Student: One tyrosine in this site has both helices of the minibinder resting against it. It belongs to a bacterial heavy metal-responsive transcriptional regulator.

The target is: MVEPAGSMSIGELARRAGVAVDTLRYYERLGLLEPAGRTKTGYRRFGPEAEERLGFIGRAKSLGFTLADVAELLRLRARPGAPCAAVREKAREQLAVVDQKLAELSRLRAAVAALVGACQGDRAVERCSILEALARPTLEPRGAEPAGTIVHEGESSWETVRAPVKSTATSRVSRRARRASKSV

The starting binder is: NPELEILRSLYRLLGFEVQNIRQDLEFAKENADDDDDDDDFDKAYEREKARYDAIKDFKQSLFRALQ

Backbone model:
Amino acid sequence: MVEPAGSMSIGELARRAGVAVDTLRYYERLGLLEPAGRTKTGYRRFGPEAEERLGFIGRAKSLGFTLADVAELLRLRARPGAPCAAVREKAREQLAVVDQKLAELSRLRAAVAALVGACQGDRAVERCSILEALARPTLEPRGAEPAGTIVHEGESSWETVRAPVKSTATSRVSRRARRASKSV
Amino acid sequence: NPELEILRSLYRLLGFEVQNIRQDLEFAKENADDDDDDDDFDKAYEREKARYDAIKDFKQSLFRALQ
């Protein structure tokens, strides 16, 4: 049983990191965050390494890494002798995604700039080209995505993905909610 | 044709977000420990699921409008 001096409760950690307590519990359940110990009465205690790890997770998520990516990066960081090349390759993959997002944001910026240039700010709102463009319900078809069958974008329905791995048969809260949706 | 380009760009940008959230939800299903007592885990999971569903539905509406 460990209760290090200067450790903090989950609530104190949440406040310091600027995240919700349920987000911390979510990360803990996923193995991304660990308490340093527990009080004699069983309350979780977190050390400064948990705050550092939350910062790492937050920064990686901000760069667009998935939680699976974050888990792998944490494993590589903890492994003696892990090759930096593995981290570099994962970062290169993410850089390609960032470049694609930049290209799309540049196109979006140009389109919005064109609308702003066409708008005369002292006109009545019913004659505003920006509001007219946003209100337009119909768009001409273009080759943005395949138009084939009505598909779920190539992925299976969320309801058909297996439940999280359990050692008992009682993961009922999530599965029960999904089952209730299916039975409706 | 700036209206169309706005919608195309939004559609593609939302695709990155949908993919990212989907992968996180799949990771959560595969890696959560077995604990039915954790209302905070379920709350966080369902919040992400709701966000995924809303963005996916909006993206599908954009896809249909671009047909």

Tutor: That is the target's Y26. Every structure and binding effect here is computed, not measured.

Student: The first trial is E30A+D35E+D40N. Binder E30 has no steady partner, D35 touches target R29, and D40 meets target D22 and R25. Tighter, looser or the same?

Tutor: About the same, by prediction. E35 loses R29, N40 keeps both partners and A30 stays free, so that loop contact looks dispensable. The start remains the working design.

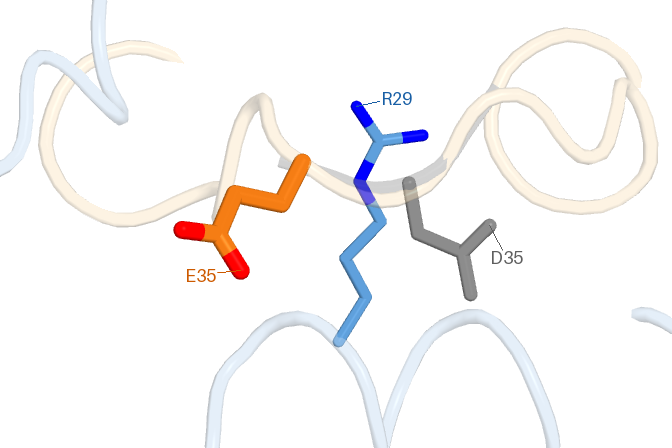
D35E near target R29, with the old side chain gray, the new one orange and target residues blue. These views use one predicted model apiece and draw its polar contacts as dashes; the text counts only contacts that most of the models share.

Student: Next is L7V+L13K+D24N. Binder L7 is free, L13 lies against target K101, E104 and L105, and D24 forms a salt bridge with target K61 and a hydrogen bond to L67's backbone. What is the impact?

Tutor: Strongly negative, most likely, with no reliable pose predicted. K13 would put a positive charge near K101, and N24 lacks the charge for a salt bridge. Either could be responsible.

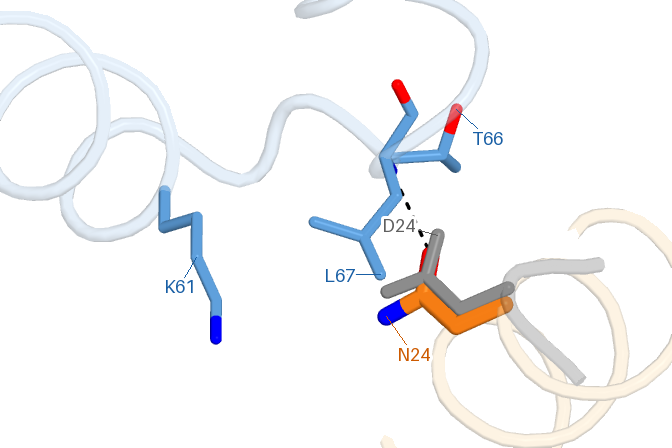
D24N with target K61, T66 and L67.

Student: Would binding suffer with R22N+D40E+K43R? Binder R22 is free, D40 meets target D22 and R25, and K43 grazes that D22.

Tutor: No, it is predicted to hold steady. E40 and R43 keep both the charges and the partners of the old residues, and N22 stays free.

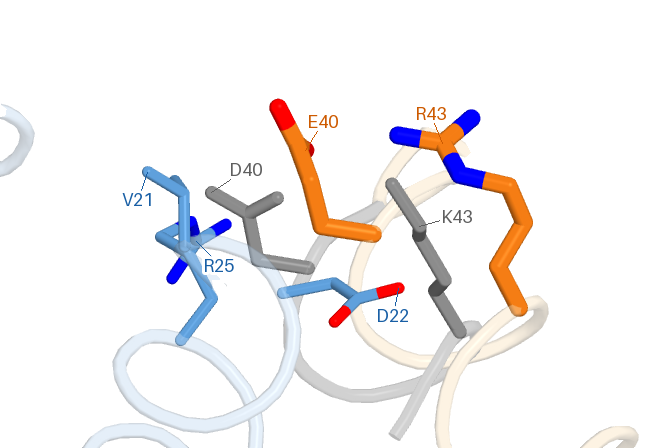
D40E and K43R with target V21, D22 and R25.

Student: What is the verdict on L7M+K49Q+F63R? None of those binder residues has a lasting contact.

Tutor: Much the same computed binding. M7 reaches target T138 and Q49 reaches target R162, while R63 finds nothing. Extra contacts need not bring a gain.

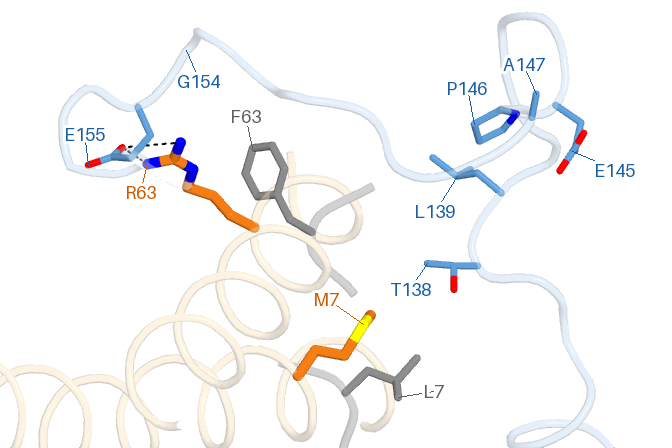
F63R and L7M with target T138, L139, E145 and E155 among others.

Student: How about S9K+K29M+K49E? Binder S9 sits on target L108, K29 brushes target V161 to A163, and K49 is free.

Tutor: Very negative, most likely. K9 keeps L108 but also presses on target R107, and binder P2 loses target A111 and A114. M29 and E49 make only glancing contacts. A long, positive side chain beside R107 may dislodge the start of the helix.

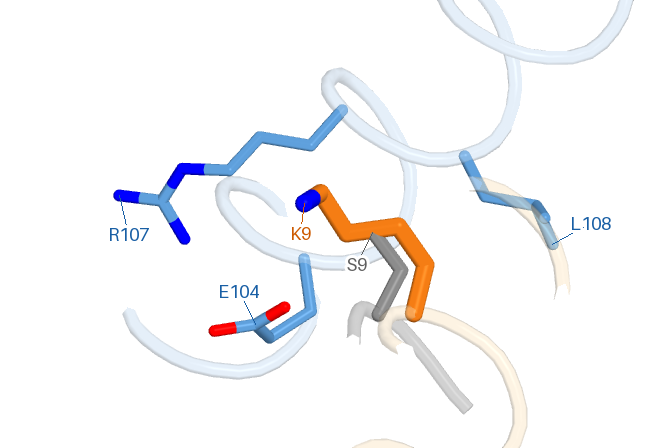
S9K with target E104, R107 and L108.

Student: Would S9A+K29E+L66I hurt? Binder S9 and K29 start from those same contacts, and L66 has none.

Tutor: No, predicted binding holds. A9 still sits on target L108, while E29 and I66 are free. Position 9 seems content with a small side chain, hydroxyl or not.

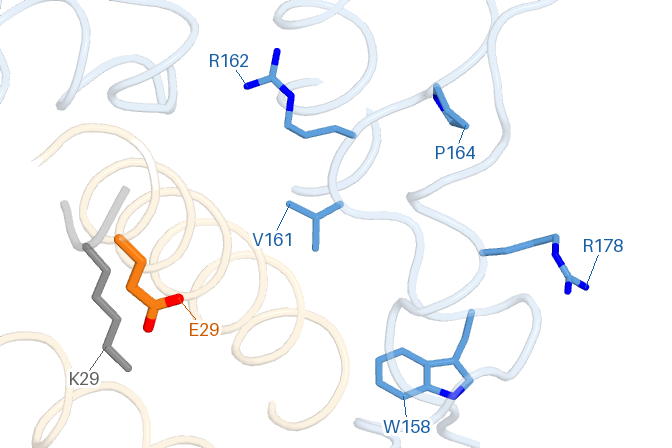
K29E with target W158, V161, R162, P164 and R178.

Student: Then comes L4I+D24Y+D35W. Binder L4 is free, D24 holds target K61 and L67, and D35 touches target R29. Your verdict?

Tutor: Far looser by prediction, without a dependable pose. A bulky, neutral tyrosine cannot reproduce the salt bridge to K61, although the other substitutions may contribute.

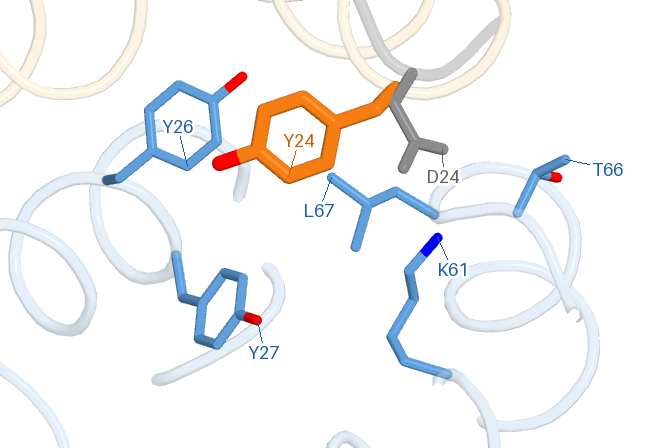
D24Y overlaid on the earlier design's pose, with target Y26, Y27, K61, T66 and L67.

Student: What impact has A32G+K49L+L66I? Binder A32 skims target R29 and L30, and the other two are free.

Tutor: Negligible, most likely. G32 skims the same pair, L49 grazes target V161 and I66 grazes target I150. These positions seem peripheral.

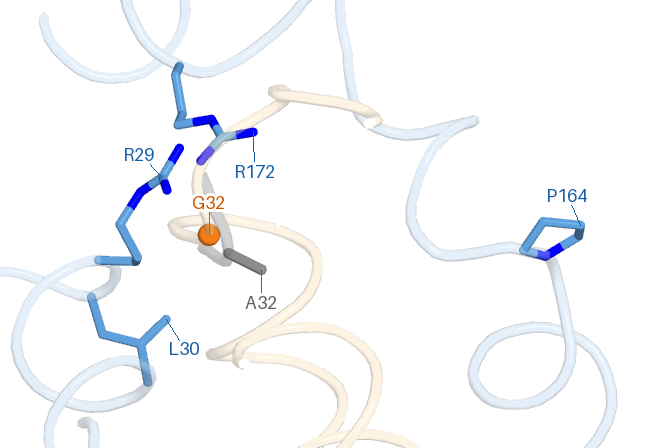
A32G with target R29, L30, P164 and R172.

Student: Would binding suffer with D35E+K43R+E46G? Binder D35 touches target R29, while K43 and E46 only brush target D22 and S174, respectively.

Tutor: No, it is predicted to improve, and this becomes the working design. R43 forms a salt bridge with D22, while E35 and G46 have no steady partner. That pairing may help, but D35E and K43R each appeared earlier without a gain, so G46 or the combination could matter.

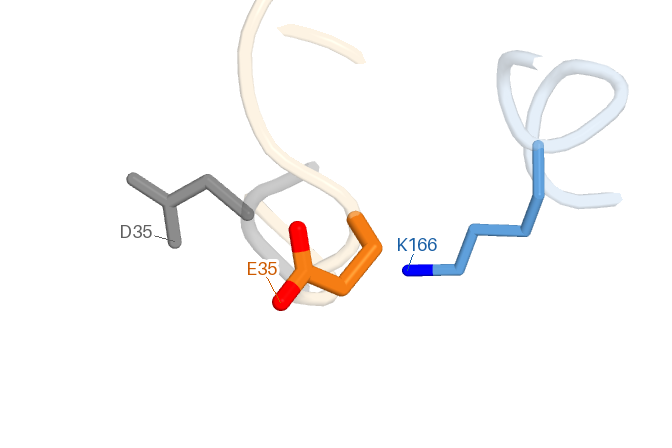
D35E near target K166, with the earlier binder overlaid on the variant's pose.

Student: What is your call on L13K+K29I+D40F? Binder L13 lies against target K101, E104 and L105, K29 grazes target V165, and D40 meets target D22 and pairs with R25.

Tutor: Much looser, the prediction says, and no trustworthy pose emerges. L13K again accompanies a collapse, suggesting that this spot needs a nonpolar side chain. F40 also gives up the charge that matched R25.

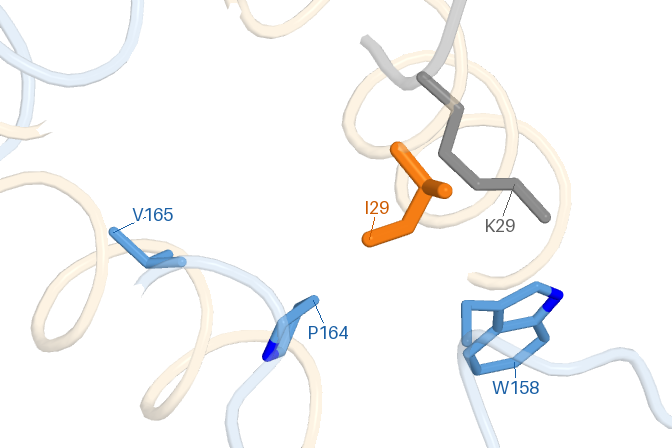
K29I with target W158, P164 and V165.

Student: How would you describe D33Y+R47N+D57N? Binder D33 pairs with target R29, R47 pairs with target D22 and hydrogen-bonds to T23, and D57 brushes target T149.

Tutor: Negative, most likely. Y33 still touches R29, adding a backbone hydrogen bond, but N47 and N57 have no steady partners. Losing two salt bridges plausibly explains it.

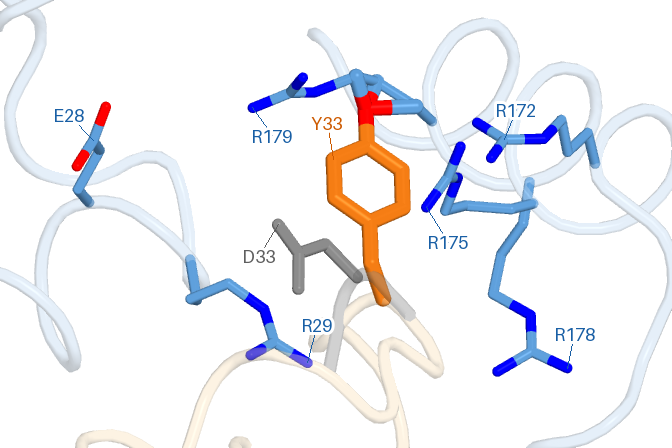
D33Y with target E28, R29, R172, R175, R178 and R179.

Student: Would Q23S+D36P+Y45F cost anything? Binder Q23 rests on target T66, D36 brushes target R29 and K166, and Y45 lies against target Y26.

Tutor: No, computed binding improves, giving a new working design. S23 keeps T66, P36 grazes target R172, and F45 touches both Y26 and target W158. As the pose shifts, binder R22 gains W158 and a salt bridge to target E159, and binder E26 hydrogen-bonds to target S156. Gathering around the tryptophan probably helps, though no single substitution can be credited.

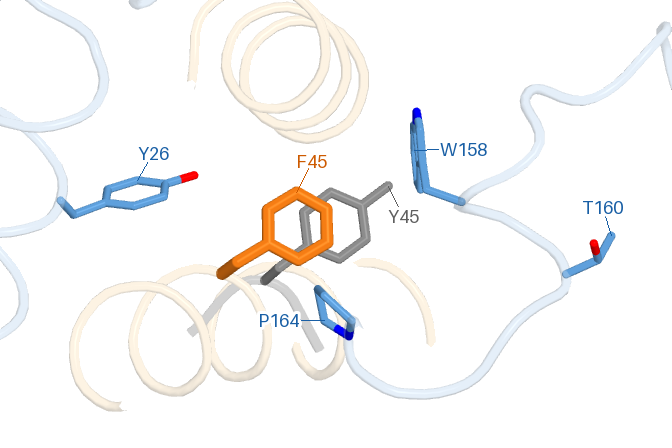
Y45F with target Y26, W158, T160 and P164.

Student: Next is F16Y+D33E+D42M. Binder F16 covers target V97, Q100 and K101, D33 holds target R29, and D42 is free. Tighter, looser or the same?

Tutor: Far looser, as modelled. Y16 loses V97, E33 lets go of R29, and M42 just reaches target P164. Binder N20 also loses its hydrogen bond to target K61. The added hydroxyl or the longer loop acid may unsettle the fit.

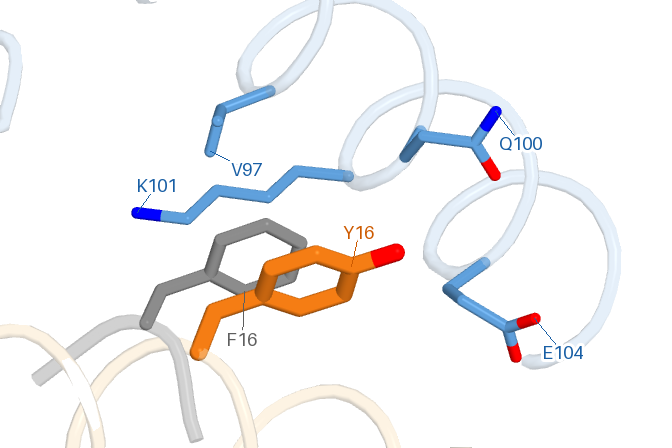
F16Y with target V97, Q100, K101 and E104.

Student: What about R22L+D24S+D42L? Binder R22 engages target W158 and E159, D24 holds target K61 and L67, and D42 is free.

Tutor: Severely negative, most likely, with no credible pose. Neither L22 nor S24 can form a salt bridge. Three different replacements of D24 now coincide with this outcome, which implicates it, though it is never changed alone.

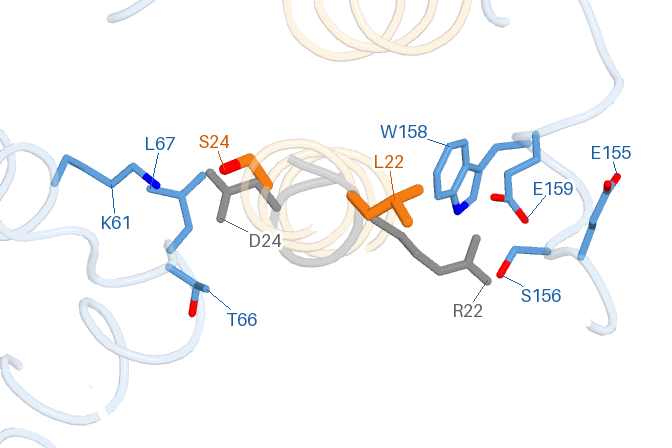
D24S and R22L overlaid on the earlier design's pose, with target K61, L67, W158 and E159 among others.

Student: Would binding suffer with S9A+F16L+Q19D? Binder S9 sits on target L108, F16 covers target V97, Q100 and K101, and Q19 is free.

Tutor: No, it is expected to stay level. A9 keeps L108, D19 is free, and L16 keeps Q100 and K101. Leucine loses V97 just as tyrosine does, so that loss alone hardly explains the tyrosine trial.

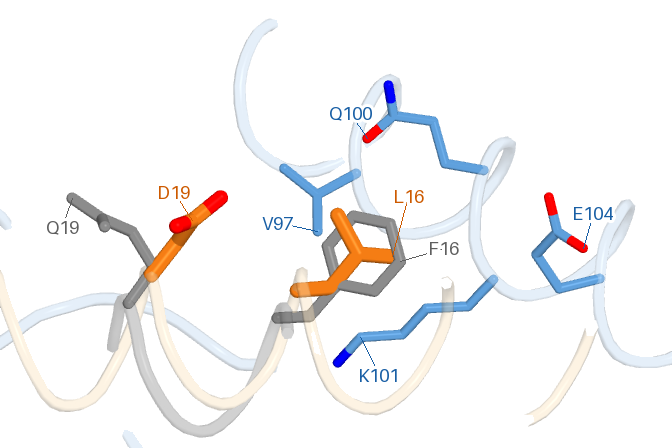
F16L and Q19D with target V97, Q100, K101 and E104.

Student: And the verdict on L25V+R47K+Q67M? Binder L25 touches target W158, R47 holds target D22 and T23, and Q67 skims target P141, E145 and A147.

Tutor: Much looser, by prediction. V25 touches W158, V161 and R162, and M67 skims P141, but K47 loses both partners. Binder R22 also parts from target W158 and E159. Lysine keeps the charge, so arginine's reach and hydrogen-bonding geometry may be what count at 47.

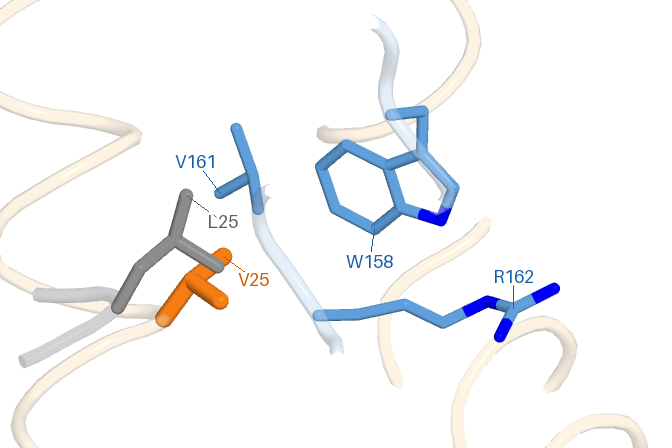
L25V with target W158, V161 and R162.

Student: Which design comes out best, then?

Tutor: The one carrying D35E+K43R+E46G and Q23S+D36P+Y45F, with a confidently modelled interface and better predicted binding than the start.

Its sequence is: NPELEILRSLYRLLGFEVQNIRSDLEFAKENADDEPDDDDFDRAFGREKARYDAIKDFKQSLFRALQ

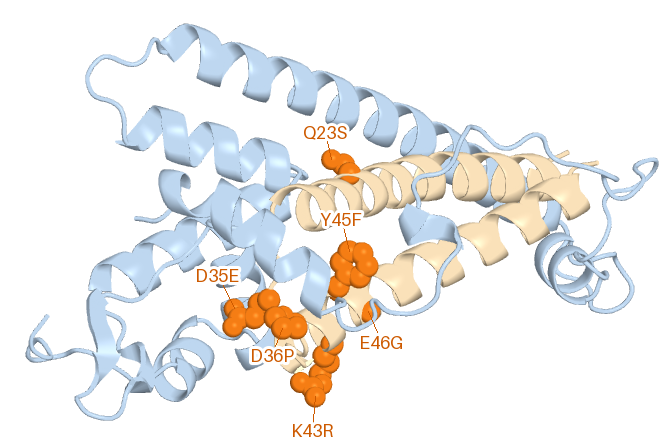
The final complex, with the target pale blue, the binder pale orange and side chains that differ from the start as orange spheres.

Student: What does this target want from a binder?

Tutor: The predictions favor nonpolar side chains along the binder's first helix: I6 against target L108 to V112, L13 by target L105, phenylalanine or leucine at 16, and F27 among target L30, L67 and A71. Position 9 is best kept small. Binder F41 and F45 cover target Y26, with F45 and L25 also meeting target W158.

They also favor matched charges: binder D24 with target K61, binder R47 with target D22, binder R22 with target E159, and aspartates at binder 33, 38 and 40 facing target R25 and R29.

Avoid replacing D24 or R47, or putting lysine at 9 or 13, and be wary of tyrosine at 16, phenylalanine at 40 and changes to D33. Since substitutions always come in groups, each of these warnings is an inference.